An isoleucine on a target helix, covered by a phenylalanine, a proline and a tryptophan of the starting binder, marks this site on tRNA 2-thiouridine synthesizing protein A from Rhodobacterales. The binder is a nanobody, numbered sequentially along its chain. All structures and effects here come from a prediction model, and real binding may differ.

Target: MTAGAEIDARGLLCPLPVLRLRKALLSLSPGARAVLIATDPAAIIDVPHFCAEAGHRLLGMQDRPDGARAYTVQRGPDPSPDIQTDMTP

Starting nanobody: EVQLVESGGGLVQPGGSLRLSCAASGRTSSIIATGWFRQAPGQEREFVALIMRSTGRTDYSDSAKGRFTISRDNAKNTVYLQMNSLKPEDTGVYFCAATVYSGGIDPYWGQGTQVTVSS

In silico complex, binder last:
């Protein structure tokens, strides 16, 4: 059974949608997916930036009938506190 | 990689018009969306407008609606921002930005072009 997190951030503006996404992803295992639903147009820049900084994958974005945009993000691996992470995807 | 170069900024009186251009080069077919952001001195960057590369759908900030029009020419890999009825509060450095296909790639930014609206 695959359960993904869904984060409803409609009506919220930068930085709140990404902060909500970050919090939800911290509660998920690596490889799990979350869907951020946001109306802030800046999220189309902010979400890919967050994914690049945090090591997550932006799998896609889809316009919704209500005018929001759904961003599907796959949680990346945990950074190891004991080793340098220099692997590339 | 994508490189973005803005042009078309300048000094204009209130009520005037400017047309900004954002020319993209490199792997431009990977672009999902191109947008315009602006930043006044001492303030946070703010969203102005964006356009989806494949569908042409647009989004505008409340301050831009009715005065600004974003458009694209995919054959020239260029996105335009037509700014009409300019006000002093539109003053700032205007940056174009492009989000590319997934993989956790940071968005690309241009160098910025100055827009100054003063009486």
């Amino acid at each position: 059974m695959t359960a993904g997190a869904e984060i409803d951030a409609r009506g919220l503006l930068c930085p709140l949608p990404v902060l909500r996404l970050r919090k939800a992803l911290l509660s998920l295992s690596p490889g799990a997916r979350a869907v951020l639903i946001a109306t802030d147009p800046a999220a189309i820049i902010d979400v890919p930036h967050f994914c690049a900084e945090a090591g997550h994958r932006l799998l896609g974005m889809q316009d919704r009938p209500d005018g929001a945009r759904a961003y599907t993000v796959q949680r990346g691996p945990d950074p190891s506190p004991d080793i340098q992470t220099d692997m590339t995807p | 990689e994508v490189q973005l170069v803005e042009s078309g900024g300048g000094l204009v009186q209130p009520g005037g018009s400017l047309r900004l251009s954002c020319a993209a080069s490199g792997r431009t077919s990977s672009i999902i969306a191109t947008g315009w952001f602006r930043q006044a001195p001492g303030q946070e960057r703010e969203f102005v407008a964006l356009i989806m590369r494949s569908t042409g759908r647009t989004d505008y900030s409340d301050s831009a609606k009715g005065r600004f029009t974003i458009s694209r020419d995919n054959a020239k890999n260029t996105v335009y921002l037509q700014m009409n009825s300019l006000k002093p509060e539109d003053t700032g450095v205007y940056f174009c930005a492009a989000t590319v296909y997934s993989g956790g790639i940071d968005p690309y930014w241009g160098q910025g072009t100055q827009v100054t609206v003063s009486s």

That isoleucine is Ile45, with Pro41, Ile44, Pro48 and His49 as helical neighbors, while Arg57, Leu58, Met61 and Arg69 lie on the target's strands. Each mutant is compared with the parent, the best design so far.

## Asp59 to Asn

The binder's Asp59, in CDR2, forms a salt bridge with target Arg69. Changed to Asn, it is predicted to bind far worse, and the parent stays. No reliable pose emerges. Asn has the same size without the charge, so the starting arrangement probably depends on that ion pair.

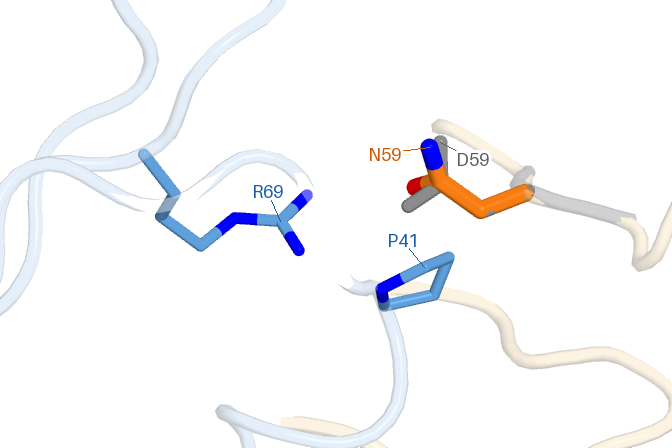
Asp59 to Asn near target Pro41 and Arg69, with the old side chain gray, the new one orange and target residues blue. Only one of the repeated predictions is pictured each time, with dashes for its possible hydrogen bonds; only those that persist from model to model count as bonds in the text.

## Asp59 to Gln

The same Arg69 partner becomes Gln. Predicted affinity falls sharply, so Asp remains. The model again cannot place the binder, suggesting that extra reach is no substitute for charge.

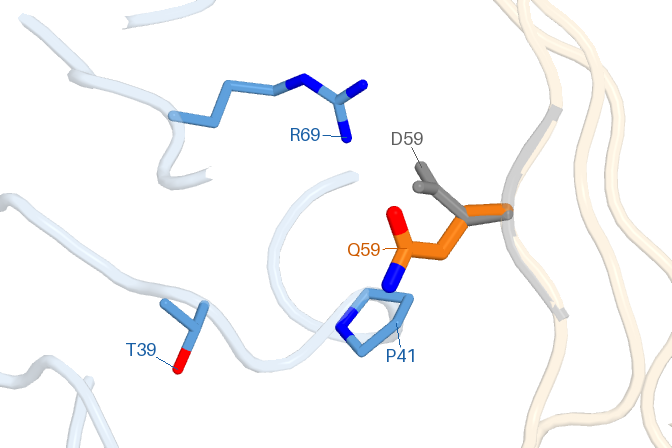
Asp59 to Gln near target Thr39, Pro41 and Arg69.

## Asp106 to Leu, Pro107 to His

In CDR3, Asp106 hydrogen-bonds to target His49 and touches Ala52, while Pro107 rests on Ile45, Pro48 and His49. Together the replacements come out far behind in the prediction and are dropped. With no dependable pose, neither can be singled out.

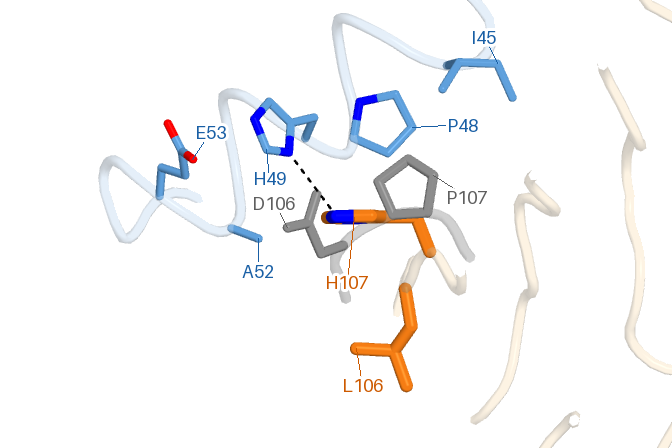
Asp106 to Leu and Pro107 to His by target Ile45, Pro48, His49 and Ala52.

## Met52 to Arg, Asp59 to Thr

Both CDR2 residues meet target Arg69, Met52 by packing and Asp59 by charge. This mutant is much less likely to bind, by the model, and is discarded. Its placement is uncertain; plausibly, removing an acid and adding a base turns attraction to Arg69 into repulsion.

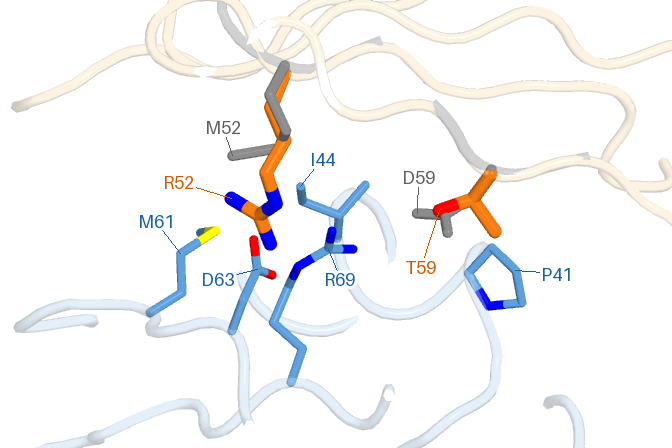
Met52 to Arg and Asp59 to Thr near target Ile44, Asp63 and Arg69.

## Asp106 to Thr

This time the binder's Asp106, hydrogen-bonded to target His49, changes alone. The replacement is predicted to boost binding greatly, and the mutant becomes the parent.

Thr106 holds no steady contact, but the pose shifts. Binder Phe47, Leu50 and Ile105 gain packing on target Ala42, Ile45 and Leu58, respectively. Binder Arg57 leaves target Asp63, Pro107 leaves Ile45, and the Asp59 bridge to Arg69 breaks. Asp106 may have favored a pose with poorer hydrophobic packing.

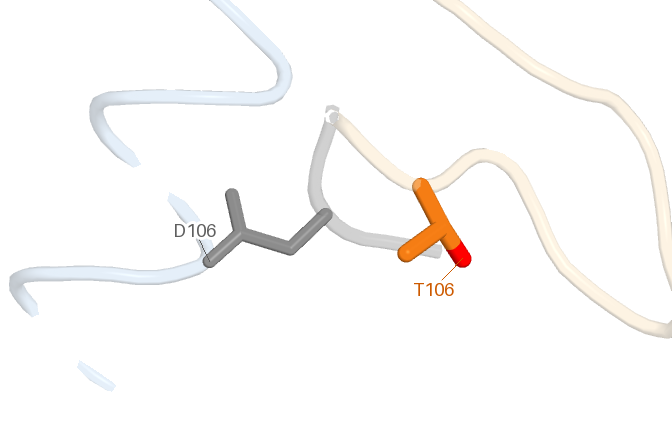
Asp106 to Thr, with the old binder laid onto the new pose.

## Gly103 to Ala

Gly103 in CDR3 only grazes target Arg57. With Ala, predicted affinity is essentially unchanged, and Gly stays. The new methyl group finds no lasting partner, which may explain the indifference.

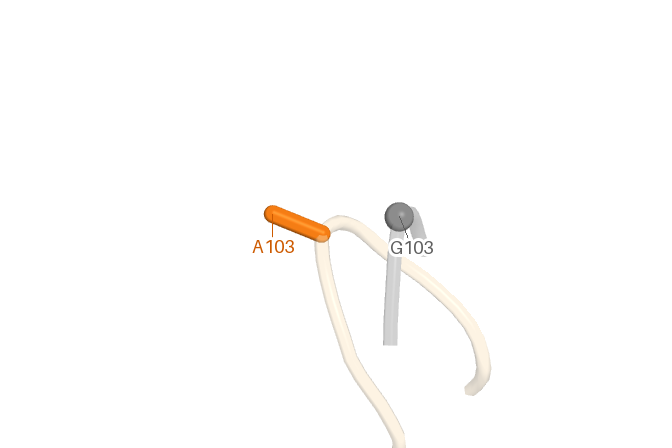
Gly103 to Ala, with no target residue close enough to draw.

## Ala98 to Trp

Ala98, at the base of CDR3, brushes target Ile45. The Trp mutant is predicted to bind much worse and is set aside. The indole makes no stable target contact, and its bulk may instead disturb the loop.

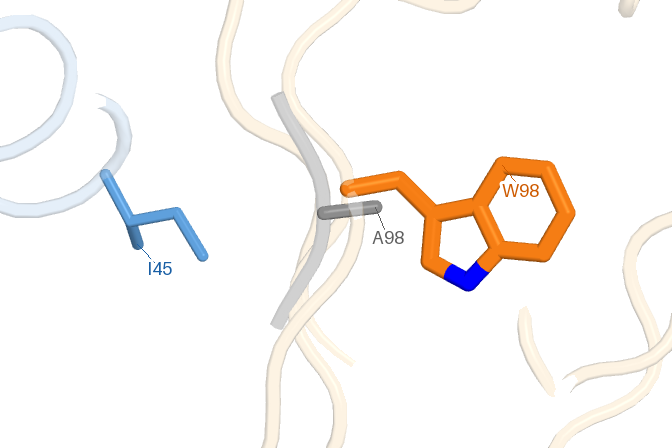
Ala98 to Trp beside target Ile45.

## Ile32 to Leu

Ile32 in CDR1 lies against target Met61. Its isomer comes out behind in the prediction, so Ile is retained. Leu hardly reaches Met61, suggesting that the position of the branch matters to the fit.

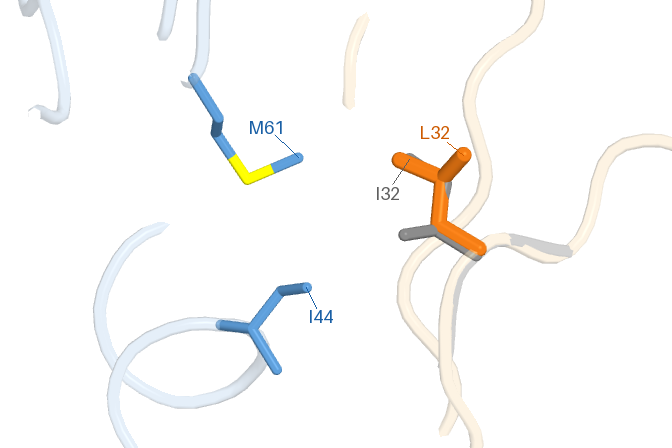
Ile32 to Leu near target Ile44 and Met61.

## Ala98 to Phe, Thr99 to Lys

Ala98 skims target Ile45, while its CDR3 neighbor Thr99 hydrogen-bonds to the Ile44 backbone and touches Pro48. Predicted affinity falls steeply, and the parent stands. No trustworthy pose results. Either long side chain could crowd this close approach to the helix.

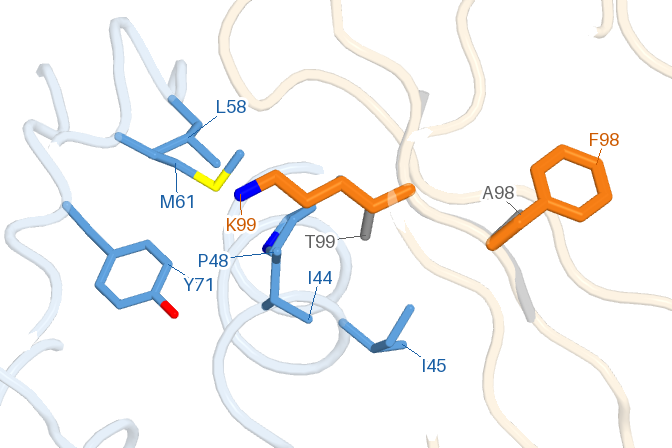
Ala98 to Phe and Thr99 to Lys near target Ile44, Ile45, Pro48 and Met61.

## Ala98 to Lys, Pro107 to Met

Ala98 lies at the edge of target Ile45, and Pro107 now covers Pro48, His49 and Ala52. The pair is predicted to diminish binding greatly and is not kept. Lys98 finds no steady partner, and Met107 retains only Pro48. Binder Leu50 also loses Ile45, and Thr99 loses Pro48, as though added bulk loosens the interface.

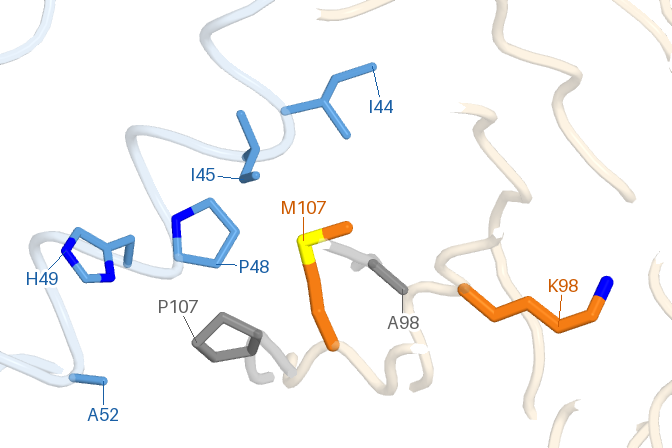
Ala98 to Lys and Pro107 to Met by target Ile45, Pro48, His49 and Ala52.

## Gly104 to Glu, Pro107 to Ala

Gly104 in CDR3 has no regular target contact, whereas Pro107 sits on Pro48, His49 and Ala52. The mutant comes out ahead in the prediction and becomes the parent. Glu104 forms a salt bridge with target Arg57, Ala107 keeps Pro48 and His49, and binder Ile32 leaves Met61. The ion pair is an appealing explanation, but neither replacement is tested alone.

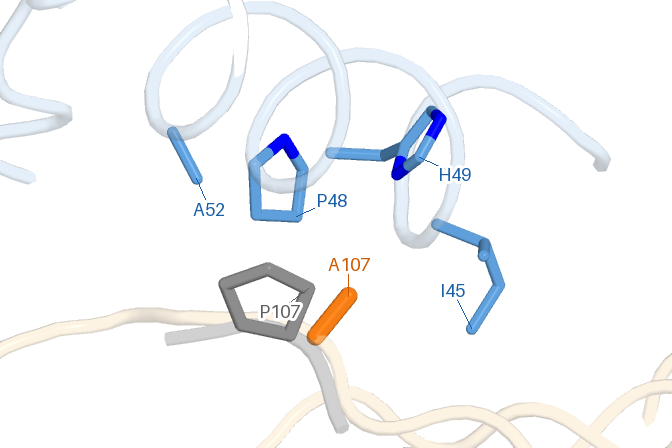
Pro107 to Ala by target Ile45, Pro48, His49 and Ala52.

## Glu104 to Asp

The binder's Glu104, paired with target Arg57, is shortened by one carbon. Predicted binding holds level, and Glu stays. Asp preserves the bridge while binder Ile32 regains Met61, so either acid seems able to reach the arginine.

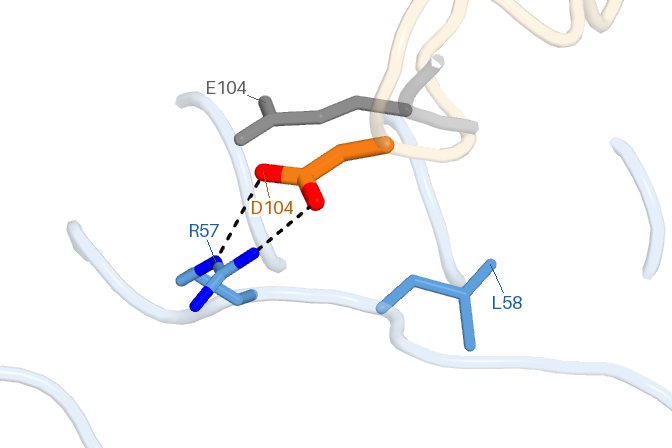
Glu104 to Asp near target Arg57 and Leu58.

## Ala97 to Leu, Ala98 to Gly

Ala97 in CDR3 presses on target Ile45, which Ala98 merely brushes. By the model this mutant is less likely to bind, and both alanines remain.

Leu97 still meets Ile45, while Gly98 has no steady contact. Earlier contacts with target Met61, Asp63 and Arg69 return, but binder Phe47, Leu50 and Met52 lose packing on Ala42, Ile45 and Ile44, respectively. This resembles a slide back toward the starting pose.

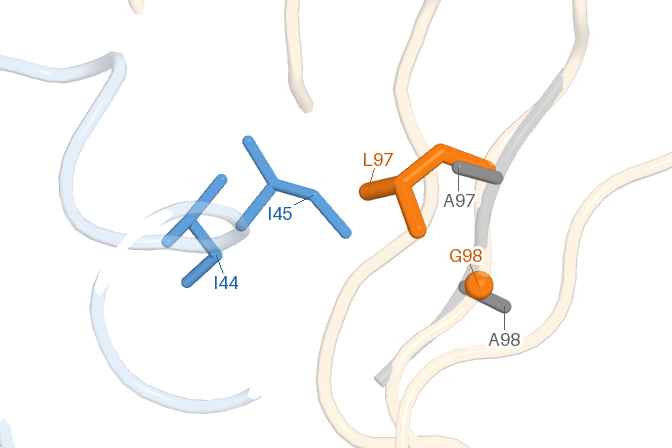
Ala97 to Leu and Ala98 to Gly near target Ile44 and Ile45.

## Met52 to Asp

The binder's Met52 now lies on target Ile44. Asp makes little difference to predicted affinity and is not adopted. It barely reaches target Arg69 and forms no salt bridge, so the lost packing is probably dispensable.

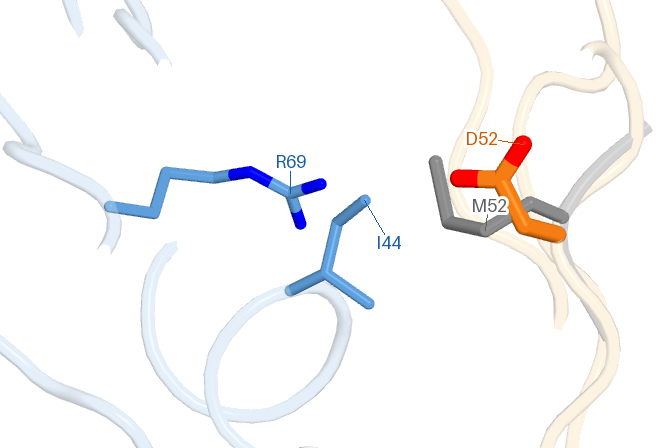
Met52 to Asp near target Ile44 and Arg69.

## Thr99 to Ala

Thr99 supplies a hydrogen bond to the target's Ile44 backbone and packing against Pro48. The Ala mutant is predicted to bind better and takes over as parent.

Ala99 only lightly touches target Ile44, Ile45 and Met61, and binder Ala33 and Met52 lose their packing on Ile44. However, binder Ile105 gains Pro48 and a backbone-to-backbone hydrogen bond with Leu58. A smaller residue at 99 apparently lets CDR3 settle against the target's strand.

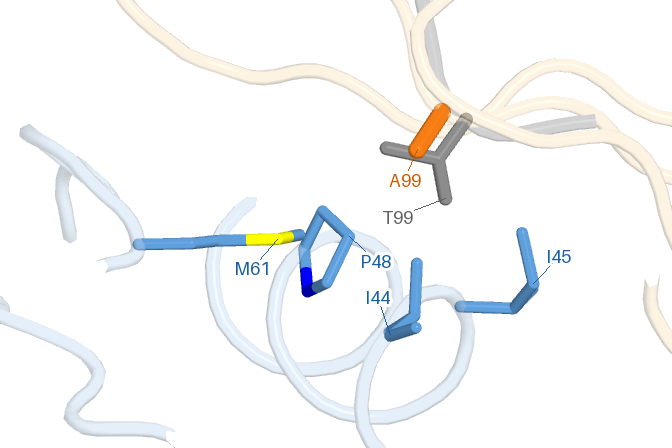
Thr99 to Ala among target Ile44, Ile45, Pro48 and Met61.

## Thr106 to Arg

The binder's Thr106 just grazes target Pro48. With Arg the prediction is about even, so Thr stays. Arg touches Pro48 just as lightly, suggesting that the earlier predicted gain came from removing Asp rather than adding Thr.

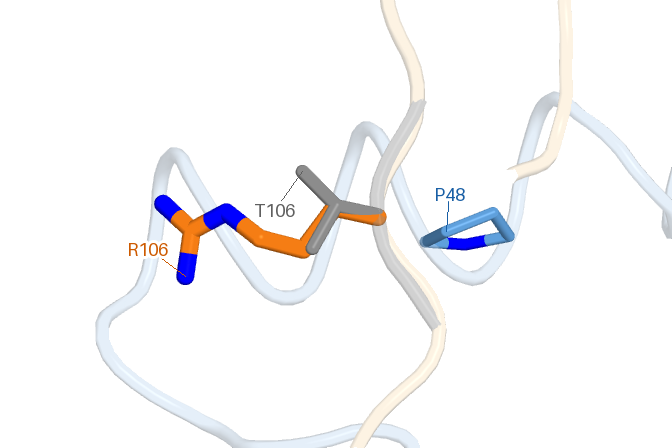
Thr106 to Arg beside target Pro48.

## Ala107 to Asp

Ala107 in CDR3 nestles against target Pro48 and His49. Asp is predicted to diminish binding severely, and the parent is retained. The model finds no convincing pose. Burying a carboxylate against this helix, near target Asp46, would probably be costly.

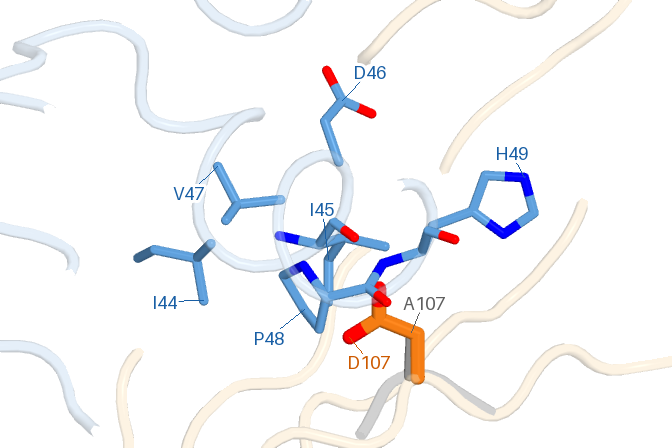
Ala107 to Asp near target Ile45, Asp46, Pro48 and His49.

## Ala33 to Val, Arg57 to Ile

Ala33 in CDR1 skims target Ile44 and Ile45, and the binder's own Arg57, in CDR2, sits near the like charge of target Arg69. The mutant falls far behind in the prediction and is dropped. Val33 packs against Ile44, Ile57 has no steady contact, and binder Leu50 trades Ile44 for Pro41. Val may be displacing Leu50, but the contacts do not clearly explain so large a loss.

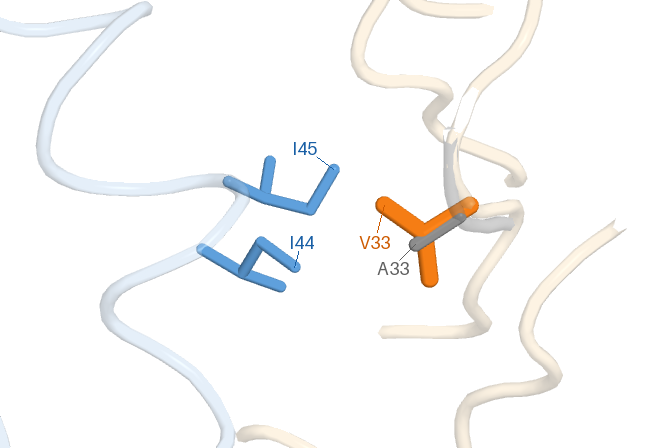
Ala33 to Val beside target Ile44 and Ile45.

## Asp59 to Gly

The binder's Asp59 now rests on target Pro41. Predicted affinity barely moves with Gly, and the parent is kept. Gly scarcely touches Pro41. The acid that mattered at the start seems optional in a pose without its bridge to Arg69.

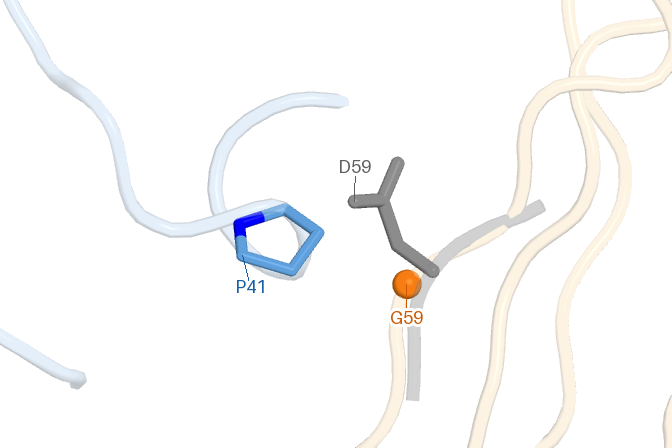
Asp59 to Gly beside target Pro41.

## What the target favors

The best design carries Thr99 to Ala, Gly104 to Glu, Asp106 to Thr and Pro107 to Ala. It is predicted to bind far better than the start, with a confidently modelled interface.

Final nanobody: EVQLVESGGGLVQPGGSLRLSCAASGRTSSIIATGWFRQAPGQEREFVALIMRSTGRTDYSDSAKGRFTISRDNAKNTVYLQMNSLKPEDTGVYFCAAAVYSGEITAYWGQGTQVTVSS

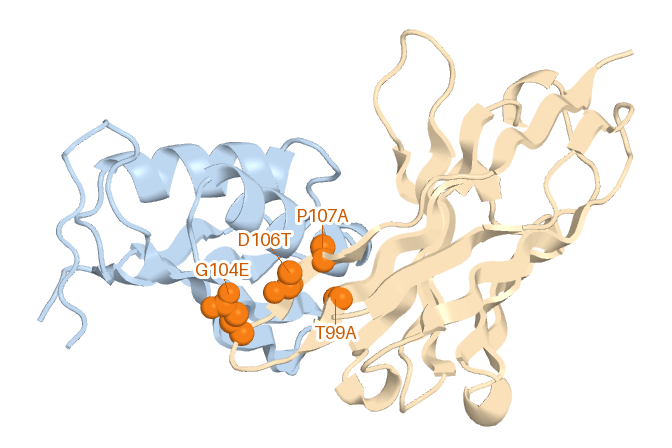
The final complex, with the target pale blue, the binder pale orange and the changed side chains as orange spheres.

The predictions favor hydrophobic cover for the target's helix. Binder Phe37, Leu50, Ala97 and Trp109 surround Ile45, Phe47 covers Pro41 and Ala42, Leu50 also meets Ile44, and Trp109 hydrogen-bonds to His49. Binder Ile105 spans Pro48 and the strand residues Leu58, Gly60 and Met61, pairing its backbone with Leu58. An acid at binder position 104, Glu or Asp, complements target Arg57.

Close to the helix the model prefers small side chains, with alanines at binder positions 98, 99 and 107, while positions 52, 59 and 103 appear tolerant in the shifted pose. The predictions argue against bulk at 98, Asp at 106 or 107, Leu at 32, and Val33 combined with Ile57. They also show that a hydrogen bond or salt bridge can be worth giving up when the binder packs better without it.